# An antibody Fv against a YgaB-like protein

The target was a YgaB-like protein from Bacillales, and the sequence used may be one domain of it.

Target sequence: MAVFEELVGRQMKIMDKLLALQSDIERCQEFEKTLTALGEMEELEALQKEIACKKRELDEIQELFQKQTKQVIMTFQKLEEPSSL

The site was mostly helical. It ran along one helix from S23 to L38, through a loop at G39 and E40, and on to helical residues E43, L47 and K54. Hydrophobic side chains such as F31, L35 and L38 lay among charged ones such as D24, R27 and E30.

The binder was an antibody Fv, numbered here sequentially along its heavy and light chains.

Starting design: VH: DVQLQESGPSLVKPSQTLSLTCSVTGDSITRGAWSWIRKFPGNRLEYMGYVNNKGNTGYNPSLKSRISITRDTSKNQYYLDLNSVTTEDTATYYCANTIKPYWGQGTLVTVSA VL: DIVLTQSPATLSVTPGNSVSLSCRASQSISFLLHWYQQKSHESPRLLIKYASKLVSGIPSRFSGSGSGTDFTLSINSVETEDFGMYFCQQILTLPFTFGGGTKLEIK

Structure prediction before any mutation:
């Protein structure tokens, strides 16, 4: 019970981080269009590096989310199993 | 050491064209985007538009039918033309770099008969 | 257009006290907000770029926070030189609109 609830809580926090990072990437990509229109080449290059870094972070968080989702499922299945002999 | 200075008439009659010059020293106007912003009586700031590194422009839609921003790279100057002015165009006009912290000191333009 | 709503319109403070100024955007602009100070008969001076990055040469008593739609400029221990107008500006998309300003005045 306490271990399962802790795992669900951790999973919800990771989901919040994932959603926040996705939104941040989308706004950065919108700003990339603005910087392109302004011809601000140095700032644009710096933003593109930041976007690439955020996308790598997103990939890592997505992998963590998938791994911990499996943990939550396995823990819940363990709680539902009858005691052996 | 980047400096911007506005110049032009301080008084313009209604229906005429308001024309201002921004002279830039310490940086080239072919680097990045350069803006016009105005401040109305009552402290309201309005972004007017820019000219970018290639000479392309972007304008506030509220002004699109009346505004023109041009440049002369040999003089390192860019210009504001605002057509068909009314008394509501009375404001302090600033030139500024669009994303960097360089602003001119501003020039008050009064539109009156 | 993205509307920026600044509050309060006027803020009276005794020097030495700390204050916070609010800027709210009509839609998410992430961190793409600048804060300016404008004193009488001067041009705007950039204080904070990208919501939270203090501009070189600006006193450390100024700080910015927020993301998305809600932004705050904080001044720790206000000094007499800090009185004047404060504006926020969004730089996400054209037109790069400004807020209506907050006047910081001596109490």
């Amino acid at each position: 019970m306490a271990v399962f609830e802790e795992l669900v809580g951790r999973q919800m926090k990771i989901m919040d981080k994932l959603l926040a990072l996705q939104s941040d990437i989308e706004r950065c990509q919108e700003f990339e269009k603005t910087l392109t229109a302004l011809g601000e080449m140095e700032e644009l290059e710096a933003l593109q590096k930041e976007i690439a870094c955020k996308k790598r972070e997103l990939d890592e968080i997505q992998e963590l989310f998938q791994k911990q989702t499996k943990q939550v499922i396995m823990t819940f299945q363990k709680l539902e199993e009858p005691s052996s002999l | 050491d980047v400096q911007l200075q506005e110049s032009g008439p301080s008084l313009v009659k209604p229906s005429q064209t308001l024309s201002l010059t921004c002279s830039v020293t310490g940086d080239s106007i072919t680097r990045g985007a350069w803006s016009w912003i105005r401040k109305f009586p009552g402290n309201r700031l309005e972004y007017m538009g820019y000219v970018n590194n290639k000479g392309n422009t972007g304008y506030n839609p509220s002004l699109k039918s009346r505004i023109s921003i041009t440049r002369d790279t040999s003089k390192n100057q860019y210009y504001l033309d605002l057509n068909s002015v009314t008394t509501e165009d009375t404001a302090t006009y600033y030139c500024a770099n669009t994303i960097k912290p360089y602003w001119g000191q501003g020039t008050l333009v009064t539109v009156s008969a | 257009d993205i509307v920026l709503t600044q509050s309060p319109a006027t803020l009276s403070v005794t020097p030495g006290n700390s204050v916070s100024l609010s800027c709210r955007a009509s839609q998410s602009i992430s961190f793409l907000l600048h804060w300016y100070q404008q004193k009488s008969h001067e041009s705007p001076r950039l204080l904070i770029k990208y919501a939270s990055k203090l501009v070189s040469g600006i006193p450390s008593r100024f700080s910015g926070s927020g993301s998305g739609t809600d932004f705050t400029l904080s001044i720790n221990s206000v000094e007499t030189e800090d009185f004047g107008m404060y504006f926020c500006q969004q730089i996400l998309t054209l037109p790069f609109t400004f807020g209506g300003g907050t006047k910081l005045e001596i109490k």

Every structure and every effect on binding described here was computed, not measured. Each variant carried one or two swaps and was compared with the baseline, the best design up to that point.

## The heavy chain at the target's loop

The first variant was heavy A33W, in CDR-H1. The alanine had rested against target L38 while its backbone hydrogen-bonded to target E40. According to the prediction, the swap made the binder far worse at holding the target. No reliable bound arrangement emerged. With the backbone so close to the target, there was probably no room for an indole ring.

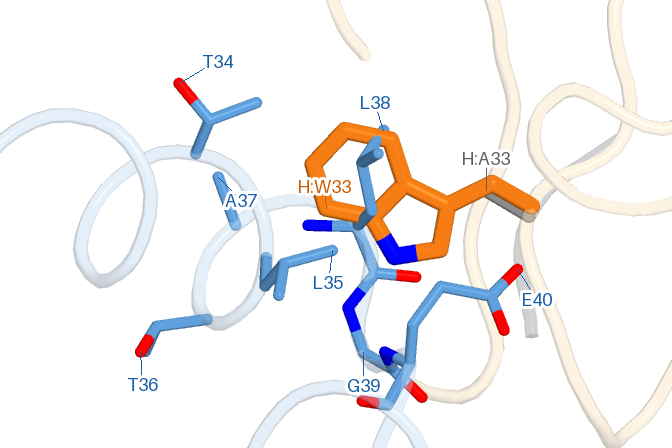
Heavy A33W, laid onto the earlier design's pose near target L38, G39 and E40, with the old side chain gray, the new one orange and target residues blue. In every panel, a dashed line is a polar contact in that particular model; the text counts only contacts that most of the models share.

The next variant combined heavy I99M with light S30A. The CDR-H3 isoleucine had touched target E40 and E43, while the CDR-L1 serine had hydrogen-bonded to target D24 and leaned on R27. The pair yielded a binder predicted to grip more firmly, and it became the baseline. Heavy M99 reached target L35 and L38 as well as E40, and light A30 kept the contact with R27 without the hydrogen bond. A flexible methionine may suit those leucines better than a branched isoleucine, but neither swap was tested alone.

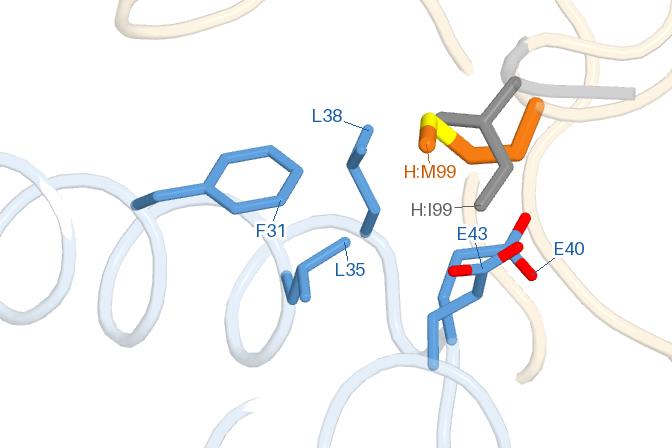
Heavy I99M with target F31, L35, L38, E40 and E43.

Heavy I29V and heavy M99L came next. I29 had no steady contact with the target, whereas M99 lay against target L35, L38 and E40. The predicted effect was that binding became neither stronger nor weaker, so the baseline stood. V29 also stayed clear of the target, and L99 kept L38 and E40 but lost L35. This suggested that another sizeable hydrophobic residue could serve at heavy 99, even without reaching L35.

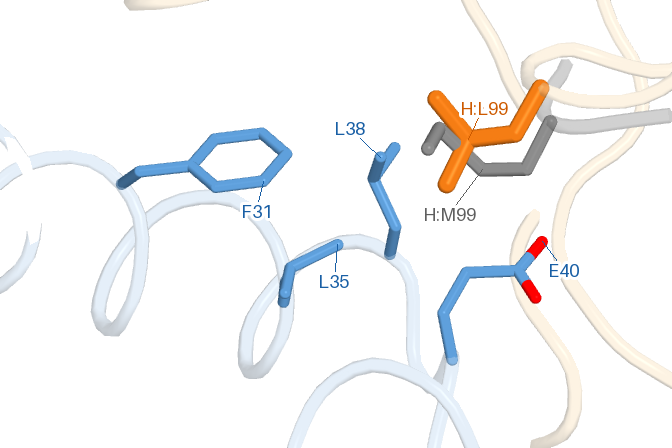
Heavy M99L with target F31, L35, L38 and E40.

## The light chain along the helix

Light F31Y was paired with light L92K. The light chain's F31 had packed against target C28. L92, in CDR-L3, had covered target R27, E30 and F31, with a backbone hydrogen bond to T34. The prediction was that the pair made the binder worse at holding the target. Light Y31 only grazed target R27, C28 and F31, and light K92 kept just the backbone bond. Both positions had become more polar and lost packing, so either could have been responsible.

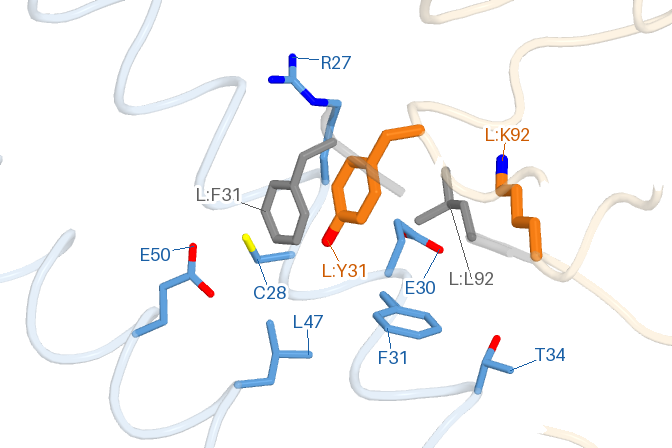
Light L92K and light F31Y among target R27, C28, E30, F31 and T34.

Another variant joined light S28T to light I91L. S28 had only brushed target S23 and R27, while I91 had sat against target F31. The resulting binder was predicted to grip less firmly than the baseline. T28 settled against target R27, but L91 made only glancing contact with target F31 and T34. Leucine branches farther from the backbone than isoleucine and may have fitted this spot poorly, though the two swaps could not be separated.

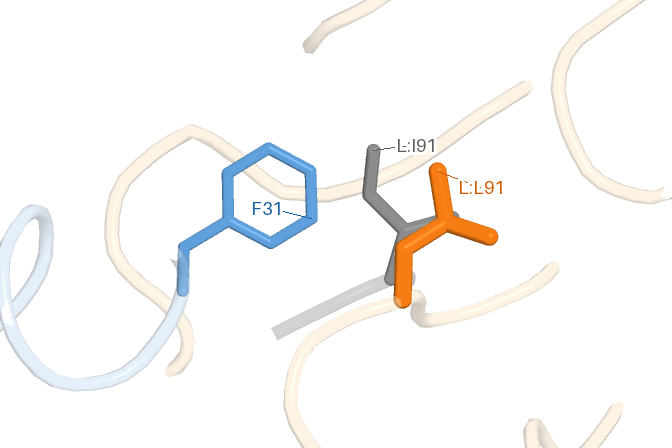
Light I91L beside target F31.

## The two CDR1 loops and their neighbors

Heavy G32N replaced a glycine that had skimmed target L38, G39 and E40. Binding was expected to be about as strong as before, and the swap was not kept. The asparagine merely brushed target E40. This position seemed peripheral enough to accept a modest polar side chain without gaining from it.

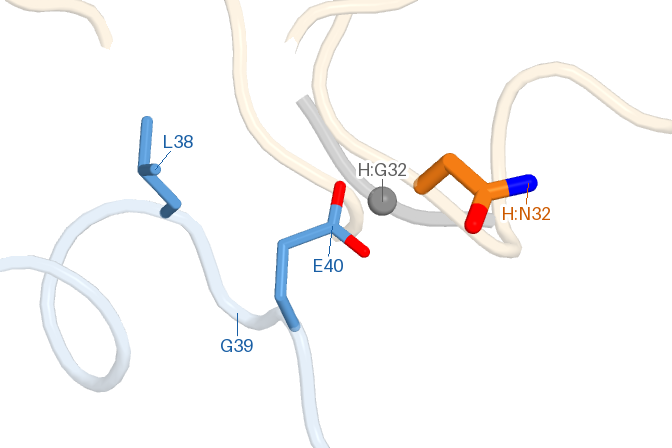
Heavy G32N near target L38, G39 and E40.

Light F31W enlarged the ring that lay against target C28. According to the prediction, the binder was no better or worse at holding the target, and the baseline was unchanged. The tryptophan still packed against C28, and light T93 picked up a contact with target E30. There appeared to be space for a larger aromatic residue, but little reward for filling it.

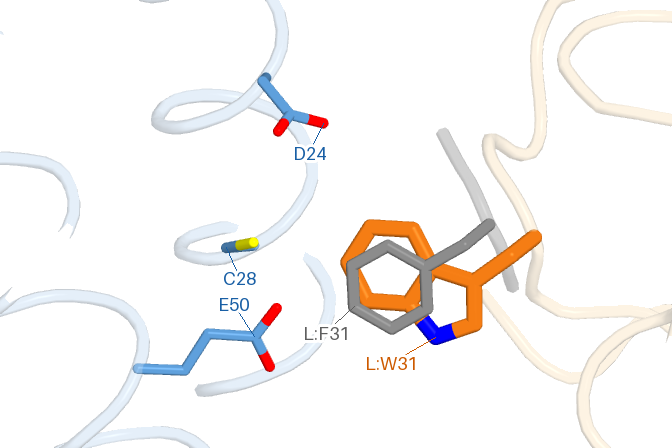
Light F31W with target D24, C28 and E50.

Heavy A33Y was then combined with light Y50K. Heavy A33 had touched target L38 and bonded through its backbone to E40. Light Y50, in CDR-L2, had lain against target F31 and hydrogen-bonded to E43. The modelled binder gripped far less firmly, and it could not be placed on the target with confidence. As with tryptophan, a large ring at heavy 33 probably crowded the target's loop. Losing the light-chain tyrosine may have added to the damage, but its share was unknown.

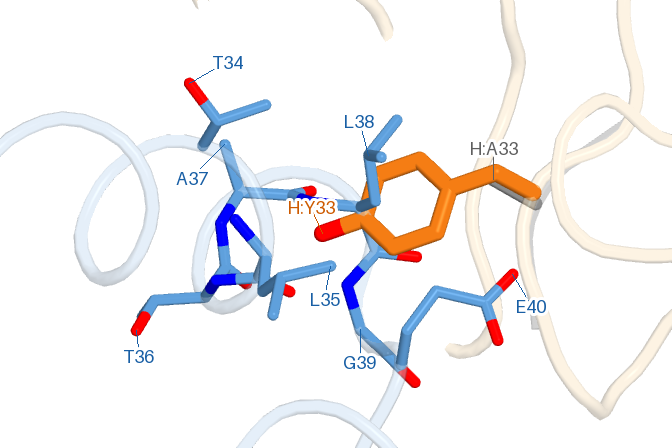
Heavy A33Y, laid onto the earlier design's pose near target L38, G39 and E40.

## CDR-L3 against the helix

Light L92D put an acid in place of the leucine that spanned target R27, E30 and F31 and bonded through its backbone to T34. The predicted effect was weaker binding. The aspartate formed a salt bridge with target R27, but the binder shifted. Heavy K100 gained a salt bridge with target E42, heavy M99 met target F31, and light F31 met target L47. Meanwhile, heavy T98 and M99 left target L38, and light Y50 left target F31.

The new charge pairs apparently did not repay the lost packing, perhaps because exposed salt bridges compete with water. Together with the earlier lysine variant, this pointed to a preference for a hydrophobic side chain at light 92.

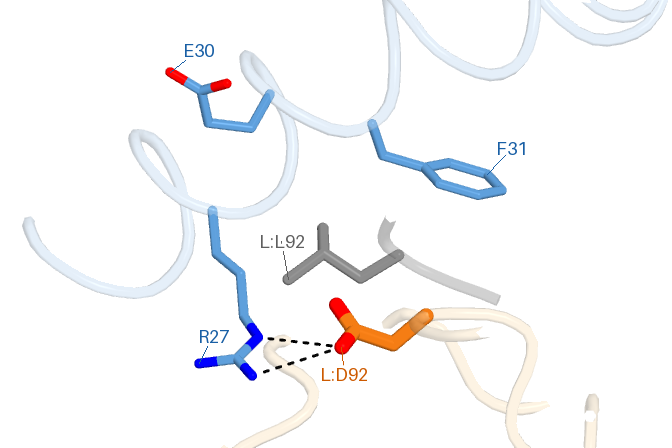
Light L92D with target R27, E30 and F31.

Light F96Y added a hydroxyl to a ring that had packed against target T34 and L38. The prediction was that this made the binder worse at holding the target. The tyrosine kept only L38, and the binder again moved. Heavy A33 traded its hydrogen bond to target E40 for one to the backbone of L38, and heavy N52 lost its packing against L38. Light F31 moved from target C28 to target F31, and light Y50 gained packing against target E43. The spot was probably too snug or too nonpolar for the hydroxyl.

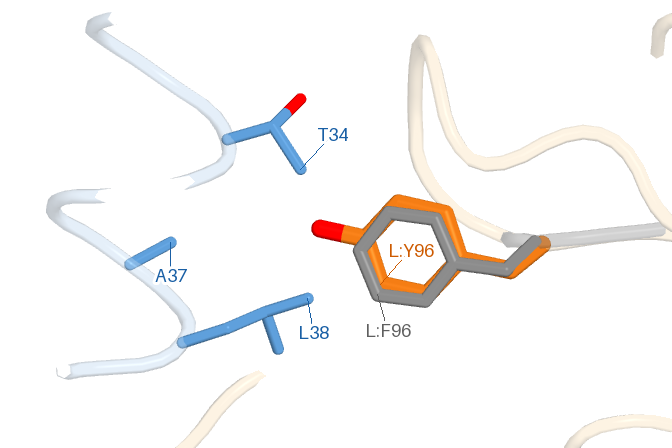
Light F96Y near target T34, A37 and L38, with the old binder laid onto the new pose.

## Around target L38 and out to the light chain

Heavy M99A was tried with light F31W. The methionine had reached target L35, L38 and E40, and the phenylalanine had touched target C28. Compared with the baseline, this binder was predicted to grip far less firmly, and no dependable pose was found. Since light F31W alone had been neutral, heavy M99A was the likely cause. Alanine presumably left a gap that isoleucine, methionine and leucine were large enough to fill.

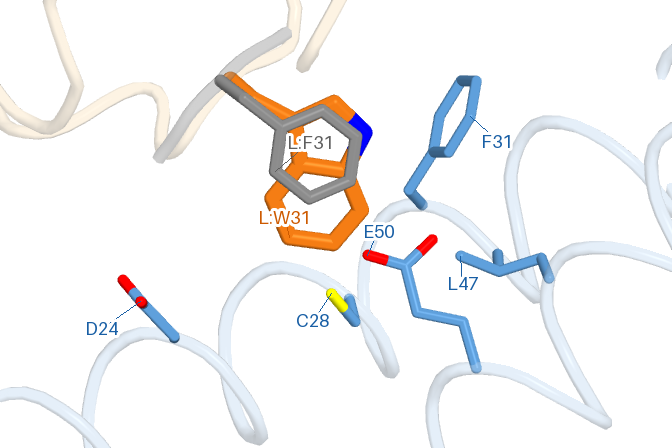
Light F31W near target D24, C28 and F31, with the variant laid onto the earlier design's pose.

Heavy N52F came with light S28Q. The CDR-H2 asparagine had hydrogen-bonded to the backbone of target A37 and packed against L38, while the serine had only grazed target S23 and R27. The expected effect was much weaker binding, and the prediction gave no trustworthy placement. Phenylalanine is bulkier than asparagine and cannot make that side-chain hydrogen bond. That made it the more plausible cause, although the glutamine was not ruled out.

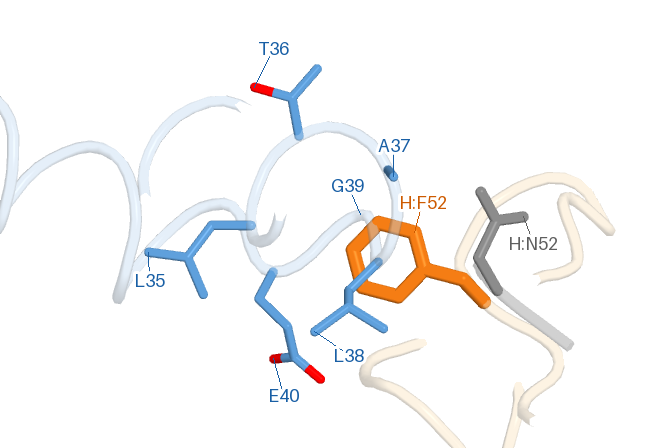
Heavy N52F, laid onto the earlier design's pose near target A37, L38 and G39.

Heavy R31V was paired with light F96A. The arginine had no lasting target contact, whereas the phenylalanine had lain against target T34 and L38. According to the prediction, the pair made the binder far worse at holding the target. Neither new residue made steady contact, and heavy T98 and M99 both lost target L38, although light K49 gained a salt bridge with target E43. Removing the ring probably undermined the packing that both chains built around L38, but the heavy-chain swap may also have contributed.

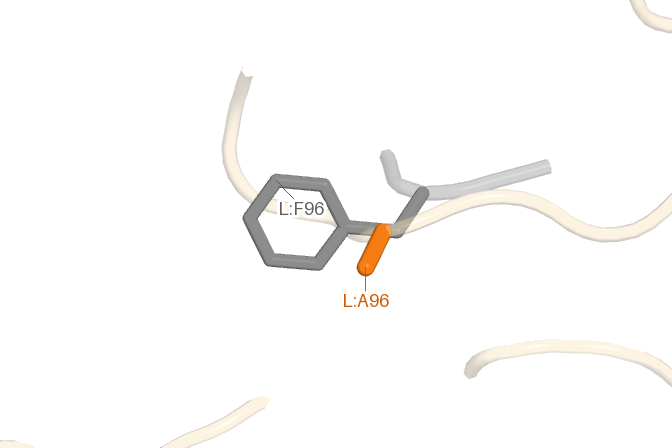
Light F96A, with the old binder laid onto the new pose and no target residue close enough to be drawn.

## The light-chain loops around target F31

Light S52T altered a CDR-L2 residue with no steady target contact. It yielded a binder predicted to grip about as firmly as the baseline, which was retained. The threonine also stayed away from the target, as might be expected of a conservative swap outside the interface.

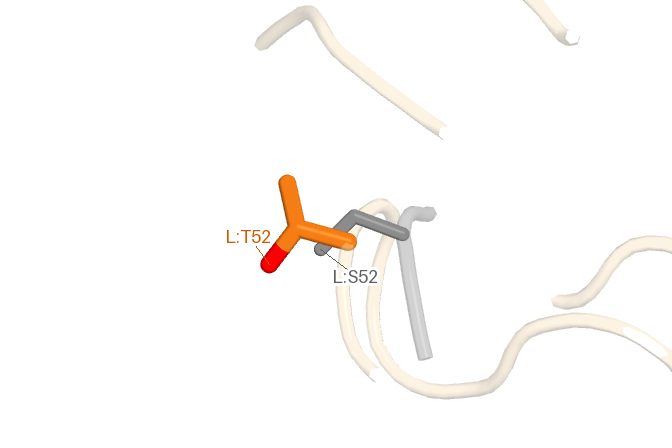
Light S52T, with no target residue close enough to be drawn.

Light I91P replaced the isoleucine that rested against target F31. The predicted effect was stronger binding, and this variant became the baseline. Proline kept the contact with target F31, and the framework residue light K49 formed a salt bridge with target E43. Proline is compact and restricts the backbone, so it may have steadied CDR-L3 in a way that isoleucine and leucine could not. The contacts did not settle the reason, since the same salt bridge had appeared in the poorly faring variant with light F96A.

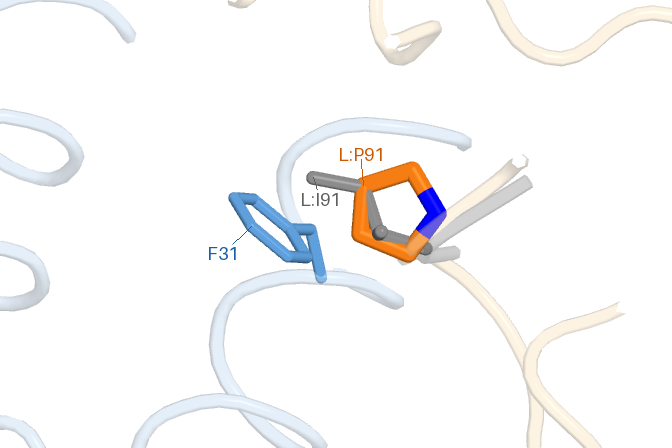
Light I91P beside target F31.

Light L32I was combined with light V55M. L32 had packed against target R27 and F31, and V55 had no steady target contact. The prediction left the binder no better or worse at holding the target, so neither swap was carried forward. I32 kept both contacts and M55 made no steady ones, while light P91 lost its packing against target F31. Either aliphatic residue seemed adequate at light 32, and proline's benefit may not have depended on touching the target.

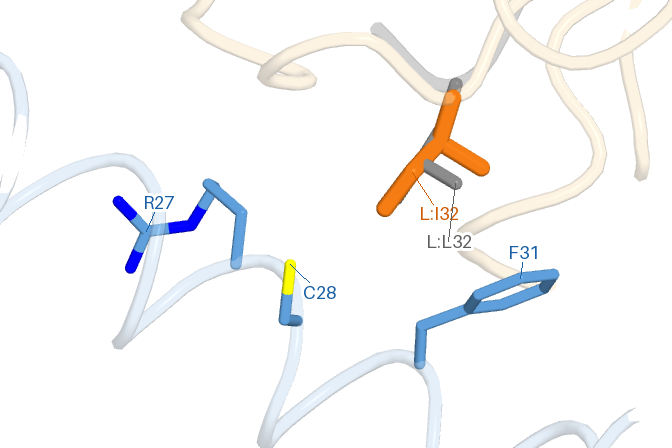
Light L32I with target R27, C28 and F31.

## What the target asks of a binder

The best design carried heavy I99M, light S30A and light I91P. It was predicted to bind far better than the starting design, with moderate confidence in the modelled interface.

Final design: VH: DVQLQESGPSLVKPSQTLSLTCSVTGDSITRGAWSWIRKFPGNRLEYMGYVNNKGNTGYNPSLKSRISITRDTSKNQYYLDLNSVTTEDTATYYCANTMKPYWGQGTLVTVSA VL: DIVLTQSPATLSVTPGNSVSLSCRASQSIAFLLHWYQQKSHESPRLLIKYASKLVSGIPSRFSGSGSGTDFTLSINSVETEDFGMYFCQQPLTLPFTFGGGTKLEIK

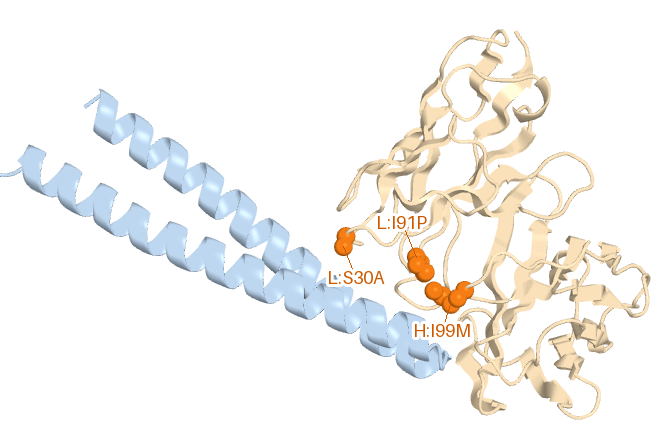
The whole final complex, with the target pale blue, the binder pale orange and the side chains that differ from the start as orange spheres.

The predictions favored close packing around two hydrophobic target residues, L38 and F31. Target L38 was surrounded by heavy A33, Y50, N52, T98 and M99, together with light F96. Here they favored a small residue at heavy 33, a sizeable hydrophobic one such as methionine or leucine at heavy 99, and phenylalanine at light 96. Heavy N52, with its hydrogen bond to the target's backbone, also looked worth keeping.

Target F31 was enclosed by light L32, Y50, P91 and L92. The predictions favored proline at light 91 and leucine at light 92, and accepted leucine or isoleucine at light 32. Farther along the helix, light 31 could be phenylalanine or tryptophan, and alanine at light 30 was compatible with improvement. Light K49 and Y50 supplied polar partners for target E43.

The changes to avoid, by these predictions, were large rings at heavy 33 and probably heavy 52, alanine at heavy 99 or light 96, a hydroxyl on the light 96 ring, and charge at light 92. New salt bridges did not rescue variants that had lost their packing around target L38.